The target was a DUF4252 domain-containing protein from Fluviicola.

Target sequence: MKKLIMMFVLSLASSFAFSQNSASISESQLKTGKSNGVYEFSVPESITAEKVDAVKGYYKDYFTVAFNESTDVLKVTLLKNEDSNLNVVNRLLVALDLRTISVGGENMTFQDMKDRYLK

Starting nanobody (VHH), numbered sequentially along the chain: QWQLVESGGGLVQAGGSLRLSCTASGFTDRIVDMAWYRQTAGNEREWVAFINPDGFTIYAKSVKGRFTISRDNAKNTVYLQMNSLKPEDTAVYYCATLVFDTDQGDPTEYWGQGTPVTVSS

Here is the predicted structure of the unmutated complex.
Amino acid sequence: MKKLIMMFVLSLASSFAFSQNSASISESQLKTGKSNGVYEFSVPESITAEKVDAVKGYYKDYFTVAFNESTDVLKVTLLKNEDSNLNVVNRLLVALDLRTISVGGENMTFQDMKDRYLK
Amino acid sequence: QWQLVESGGGLVQAGGSLRLSCTASGFTDRIVDMAWYRQTAGNEREWVAFINPDGFTIYAKSVKGRFTISRDNAKNTVYLQMNSLKPEDTAVYYCATLVFDTDQGDPTEYWGQGTPVTVSS
């Protein structure tokens, strides 16, 4: 019974990993971000300035957010270039329904991106 | 441990209204982001609405202007007021929270069991 219920919950959770709901960032941008705490994500056109403004103030203790709607670039500047502040960036992305990160065309979780590119 | 319970679903005529509730229990020392999703048979789960602790809201284009998400932090409850309902709004509605830890990049996901909504024409 417990095992069956847990499998059902995990199945529902896994259905949220959509590749089309990705923020994209290049390997070179990740290296720059590791060095200076500035990360530039390309986001889908469904992301509007209204959506970004609705959530960005919640994270003001961790980073600033600038959004260029004409280029669909979400620029995140960490207040401190530390792992704990970087982890909060994923809270912003998930609040915008961006559940995966695309690096070089490969979708991964935020932690996978950190493990592969930001060590 | 977080538990989420949805209620308020049912059968309603097109053009009608329903109000869904989602009550969170467990560790409540943090006010967290909450969202509503919906799922129809044979389809992927679709995001519907989001609300943060400060009361900022975001809506999917298909429901903007018809649905309103709100919260009562004293009751740990989030509401979805659904007006001008259409048959295509027929789905199981789920509330969710994503709990982040500052030492990890990926969140722990908590989901309710869902509350079914049927909109007849």

All structures and outcomes here were computed predictions of binding, based on how a model rated the interface, and none was measured.

The first candidate carried F56L in the binder's CDR2, where Phe56 rested against target Ala54. It ranked better and became the working design. The pose shifted, with Leu56 settling against target Val55 and Tyr58 and binder Ile58 also reaching Val55. The smaller side chain probably let the loop sit more snugly on this helix.

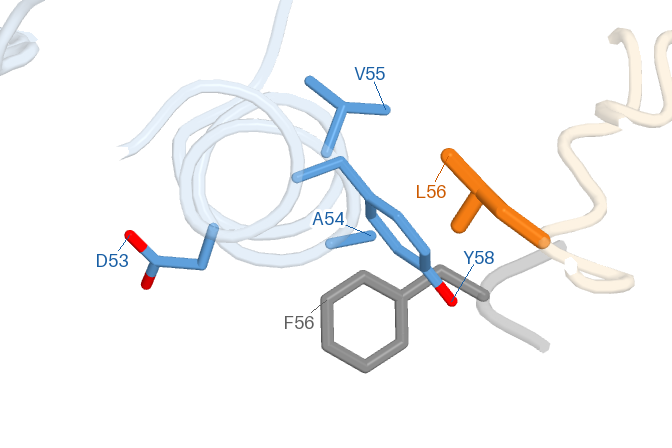
F56L, with the old side chain in gray, the new one in orange, and target Ala54, Val55 and Tyr58 in blue. Here and below, any dashes link polar atoms that lie close in one sampled model; the discussion ignores those that don't recur across predictions.

D106S changed a CDR3 aspartate that hydrogen-bonded to target Thr109 and the backbone of Phe110 and Gln111, while lying against Thr109 and Gln111. This candidate was a poorer predicted binder. Serine kept the backbone bonds but lost the other contacts, suggesting that a short hydroxyl side chain only partly replaced the carboxylate.

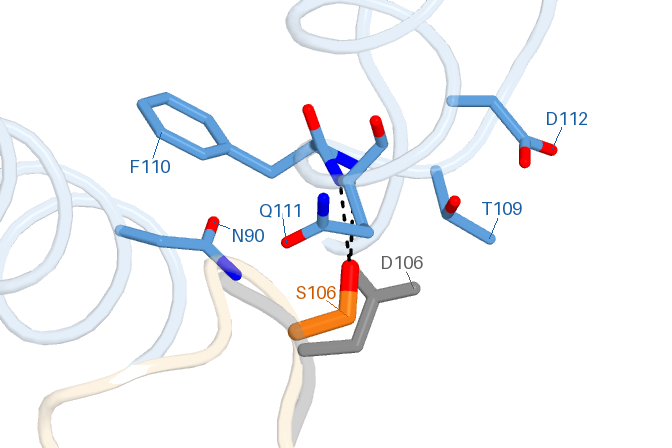
D106S beside target Thr109, Phe110, Gln111 and Asp112.

Back in CDR2, F50W enlarged a ring that contacted target Ala95. The mutation was predicted to destabilize the complex. Trp50 touched both Ala95 and Val55 on the target, but binder Asp33 lost its salt bridge to target Arg91. Accommodating the indole may have disturbed the neighboring interface.

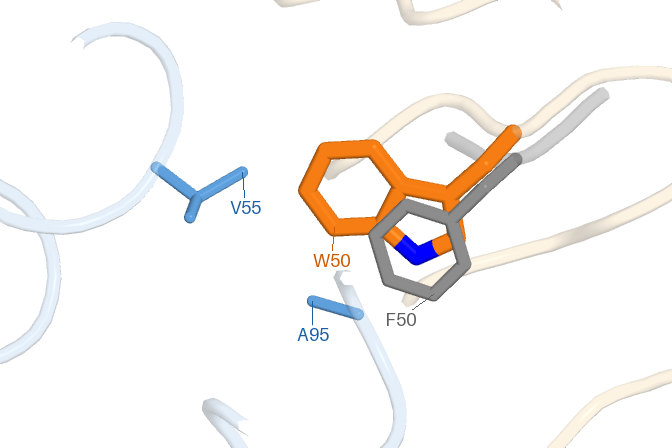
F50W with target Val55 and Ala95.

L98F replaced a CDR3 leucine that only grazed target Val94 and Arg99. The candidate ranked far better, and Phe98 joined Leu56 in the working design. The ring packed against both residues, apparently filling space that leucine had left open. In the binder's framework, Tyr37 gained a hydrogen bond and packing with target Asp97, and Trp47 reached target Lys51, although Ile58 in CDR2 lost contact with target Ala95.

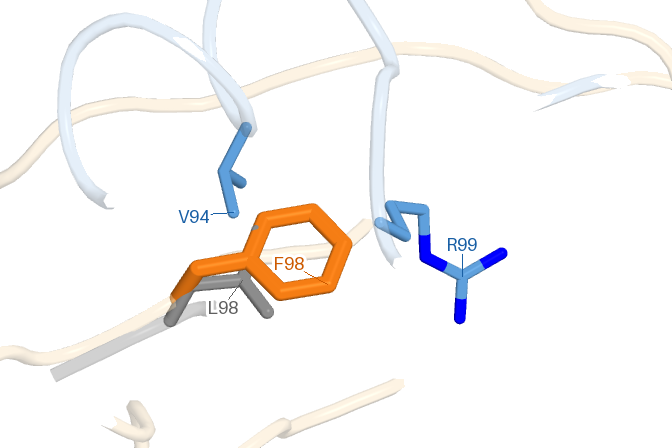
L98F with target Val94 and Arg99.

D103S/D106V altered two CDR3 aspartates: Asp103 brushed target Asn87, while Asp106 bonded to the target's Thr109 to Gln111 segment. The result was a far poorer predicted binder. Ser103 made no lasting contact, Val106 met target Phe110 and Gln111 without hydrogen bonds, and binder Gly105 lost its backbone bond to Gln111. Loss of this polar network was a plausible cause, though the two mutations were not separated.

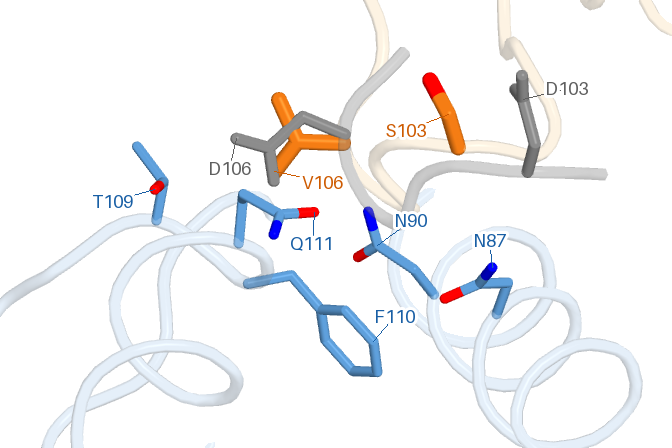
D103S/D106V near target Asn87, Thr109, Phe110 and Gln111.

Next came Y59Q/F100E. Tyr59 in CDR2 scarcely reached target Lys51, whereas Phe100 in CDR3 lay across target Asn90, Arg91 and Val94. The pair ranked far worse. The binder could not be placed reliably, leaving no new contacts to interpret. Putting a charge against Val94 may have been costly, but either mutation could have contributed.

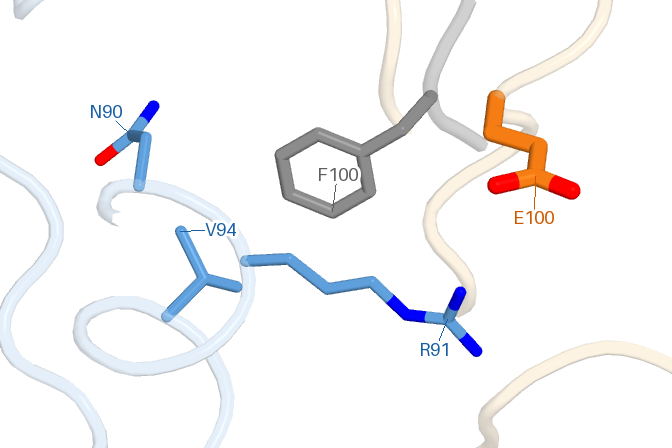
F100E laid onto the earlier design's pose, with target Asn90, Arg91 and Val94.

L56F restored phenylalanine where the binder's leucine now contacted target Ala54 and Val55. It was predicted to destabilize the complex. The ring only skimmed Ala54, which agreed with the first candidate: a branched aliphatic side chain seemed to fit this helical surface better.

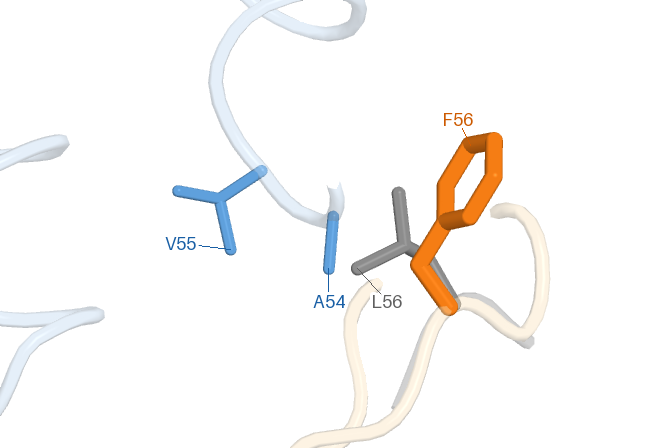
L56F with target Ala54 and Val55.

With D106T, threonine took the place of the aspartate bonded to target Thr109, Phe110 and Gln111. This ranked far worse. Hydrogen bonds to all three survived and only the packing against Gln111 disappeared, so the contacts hardly explained the size of the drop. The missing charge or the branching close to the backbone may have mattered.

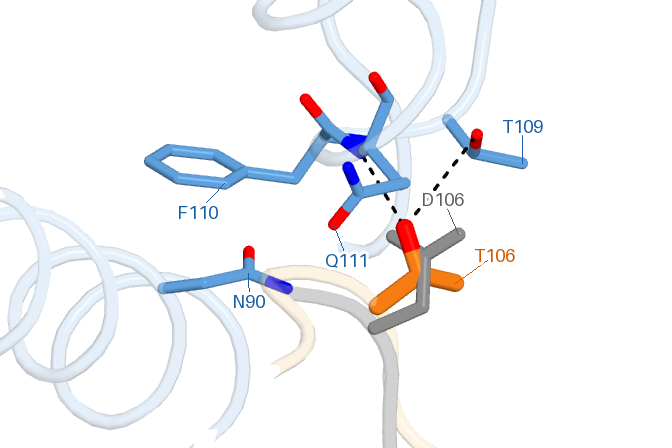
D106T beside target Asn90, Thr109, Phe110 and Gln111.

F100L exchanged the ring lying on target Asn90, Arg91 and Val94 for an aliphatic side chain. A large destabilization was predicted. Leu100 still met Asn90 and Arg91 but not Val94, and binder Trp111 came away from target Arg99. Hydrophobicity alone appeared insufficient at this position.

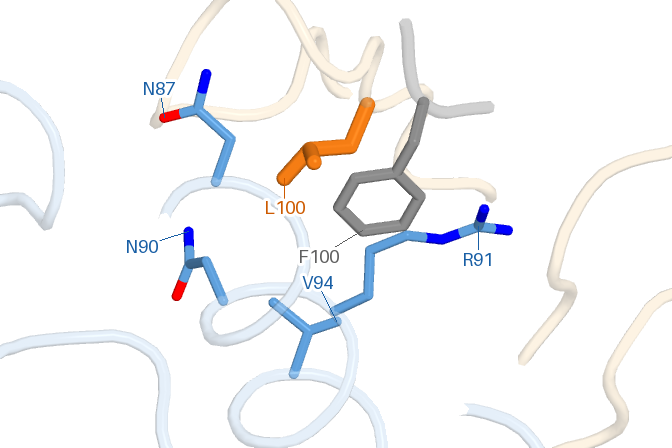
F100L with target Asn87, Asn90, Arg91 and Val94.

D106S was then tried with Phe98 present, again replacing the carboxylate that held the target's Thr109 to Gln111 segment. It ranked worse than the working design. As before, serine retained only the bonds to the target backbone, and a new hydrogen bond from binder Asp54 to target Tyr58 evidently did not compensate.

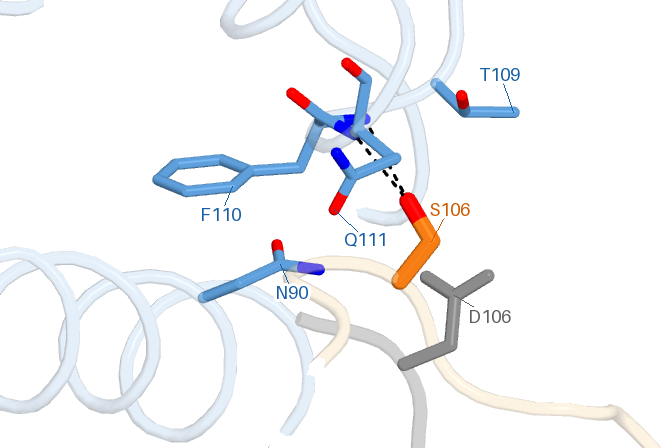
D106S beside target Asn90, Thr109, Phe110 and Gln111.

F100Y added a hydroxyl to the ring contacting target Asn90, Arg91 and Val94. The candidate ranked about the same, and Phe100 stayed. Tyr100 packed only against Arg91, and the binder lost both the Asp33 salt bridge to that arginine and the Trp111 contact with target Arg99. The contacts did not explain this tolerance. Set beside leucine, tyrosine suggested that an aromatic ring mattered more than touching Val94.

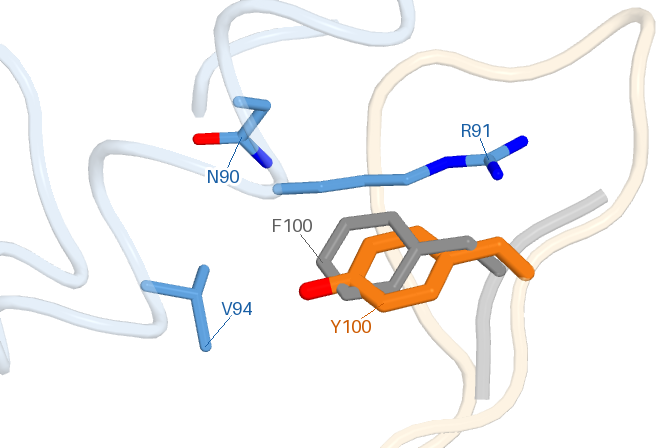
F100Y with target Asn90, Arg91 and Val94.

D106R put a long, positive side chain where aspartate bonded to target Thr109 and the backbone of Phe110 and Gln111. It was a far poorer predicted binder, with no dependable placement on the target. Arginine was probably wrong in both size and charge for a site that accommodated a compact hydrogen-bond acceptor.

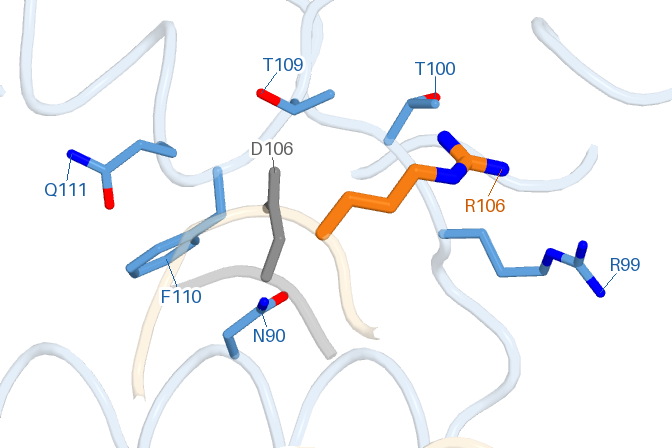
D106R with target Asn90, Arg99, Thr109, Phe110 and Gln111.

One position earlier in CDR3, G105H replaced a glycine whose backbone hydrogen-bonded to target Asn87, Asn90 and Gln111. The mutation was predicted to destabilize the complex strongly. His105 bonded to Asn87 and packed against it and Gln111, but only the Asn90 backbone bond remained. Binder Asp33 also lost its bridge to target Arg91. A side chain here likely hindered the close approach of the loop's backbone.

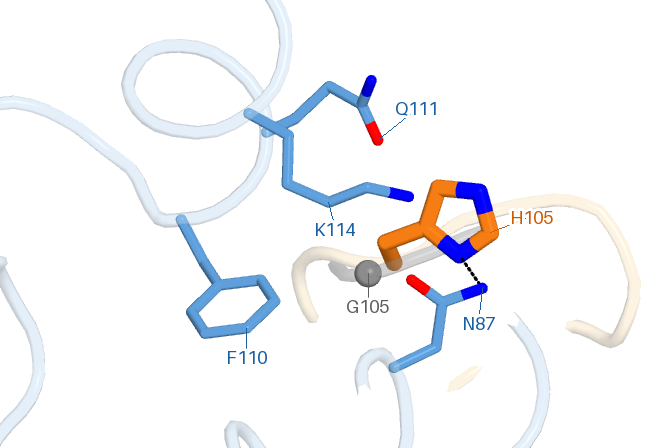
G105H among target Asn87, Phe110, Gln111 and Lys114.

G105D placed an acid at the same glycine, amid its bonds to target Asn87, Asn90 and Gln111. This candidate ranked worse. Asp105 formed a salt bridge with target Lys114 and a hydrogen bond to Asn87, yet again kept only the Asn90 backbone bond. Contacts around binder Asp106 and Pro107 rearranged, while Asp33 lost its bridge to target Arg91 and Trp111 its contact with target Arg99. The new charge pair may have softened the cost of losing glycine.

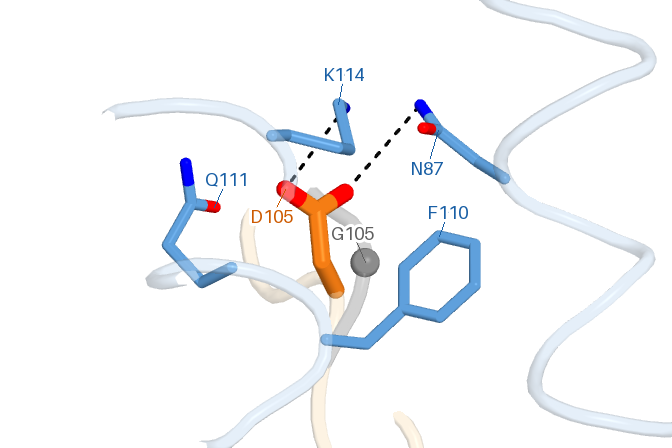
G105D among target Asn87, Phe110, Gln111 and Lys114.

Q104T shortened a CDR3 residue in glancing contact with target Asn87 and Gln111. The outcome was a poorer predicted binder. Thr104 leaned on Gln111, and binder Asp103 gained backbone bonds to target Asn87 and Lys114. However, binder Gly105 lost its bond to Gln111 and Asp106 its packing against target Thr109, so the loop seemed to have traded away more valuable contacts.

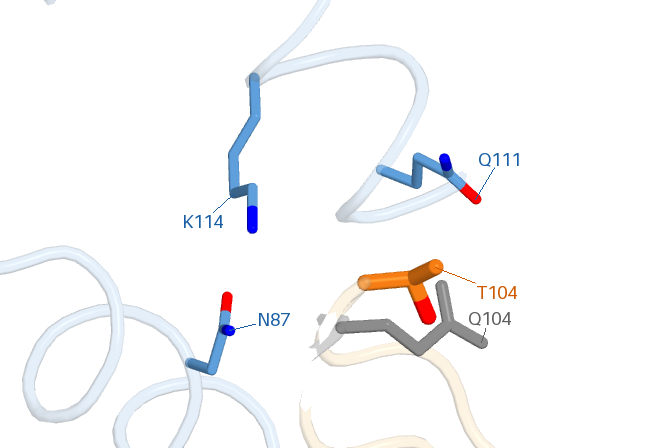
Q104T near target Asn87, Gln111 and Lys114.

T102Q changed a CDR3 residue that used its backbone to hydrogen-bond to target Asn87. The ranking was essentially unchanged, and Thr102 was retained. Glutamine made the same bond, consistent with a position where the side chain mattered little, although the salt bridge from binder Asp33 to target Arg91 disappeared.

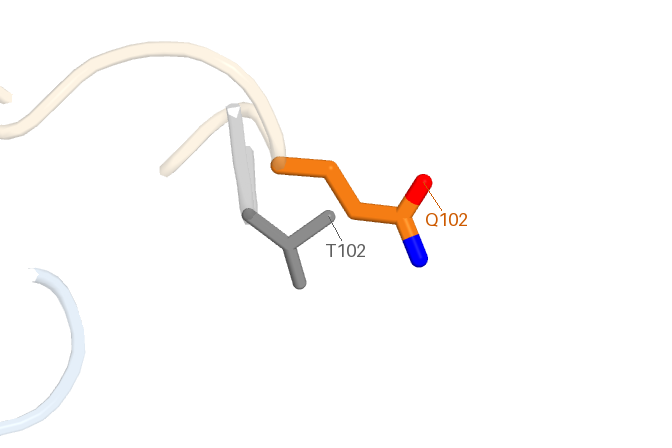
T102Q in the binder, with no target residue near enough to be drawn.

In CDR2, I58K substituted lysine for an isoleucine resting on target Val55. It ranked far worse, and the modelled arrangement was too uncertain to read contacts from. A charged group was presumably poorly suited to this hydrophobic patch.

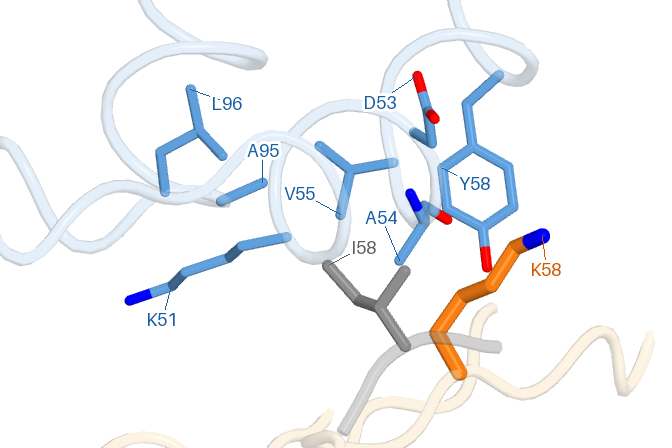
I58K with target Lys51, Val55, Tyr58, Ala95 and Leu96.

M34N/I58L combined a mutation at CDR1 Met34, which had no persistent target contact, with another at the isoleucine on target Val55. The pair was predicted to stabilize the complex and entered the working design. Leu58 spanned target Val55 and Ala95, while Asn34 stayed out of contact. Binder Leu56 regained target Tyr58, and Phe100 lost its contact with target Asn90. A better fit of leucine between the two helices was plausible, but an indirect effect of Asn34 could not be excluded.

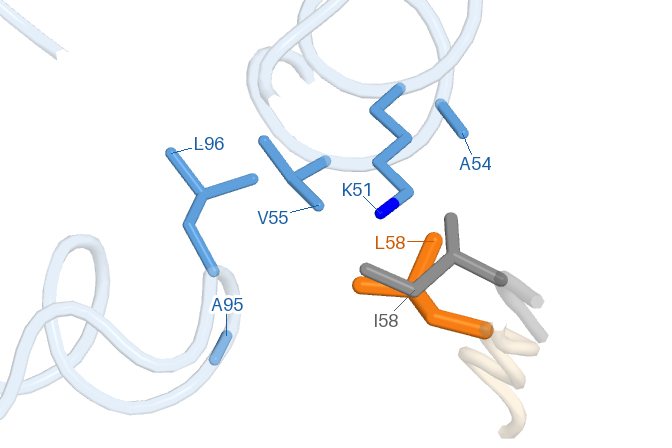
I58L with target Lys51, Ala54, Val55, Ala95 and Leu96.

That candidate was the best overall. It carried M34N/F56L/I58L/L98F, ranked far better than the start and had a confidently predicted interface.

Final sequence: QWQLVESGGGLVQAGGSLRLSCTASGFTDRIVDNAWYRQTAGNEREWVAFINPDGLTLYAKSVKGRFTISRDNAKNTVYLQMNSLKPEDTAVYYCATFVFDTDQGDPTEYWGQGTPVTVSS

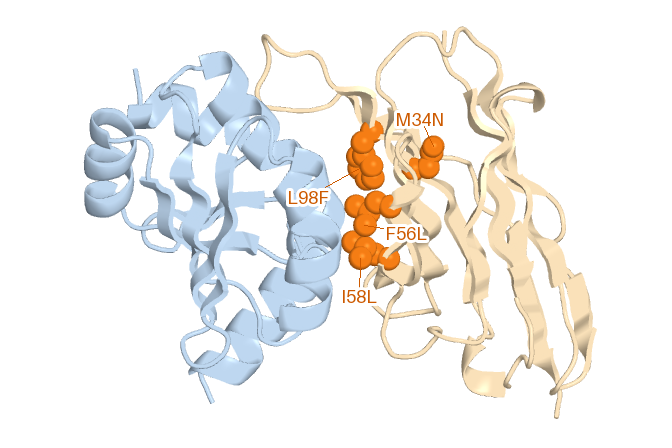
The whole final complex, with the target in pale blue, the binder in pale orange and the side chains that differ from the start as orange spheres.

Against this target, the predictions favored a binder with aromatic residues in CDR3: phenylalanine at 98 against target Val94 and Arg99, and phenylalanine or tyrosine at 100 against target Arg91. The target's Val55, Tyr58 and Ala95 surface favored moderately sized hydrophobic side chains in CDR2, namely Phe50, Leu56 and Leu58, the last tested only alongside Asn34. The polar site around target Asn87, Asn90 and Thr109 to Gln111 favored the binder's Gly105 and Asp106, supported by a backbone bond from position 102. In the final model, binder Tyr37 and Trp47 also met target Asp97, while binder Asp33, Lys64 and Glu109 formed salt bridges with target Arg91, Glu50 and Arg99, respectively, though none of these positions was varied.

The predictions argued against larger rings at binder positions 50 and 56, lysine at 58, a nonaromatic residue at 100, threonine at 104, and every replacement tried for Gly105 or Asp106, even those that added contacts.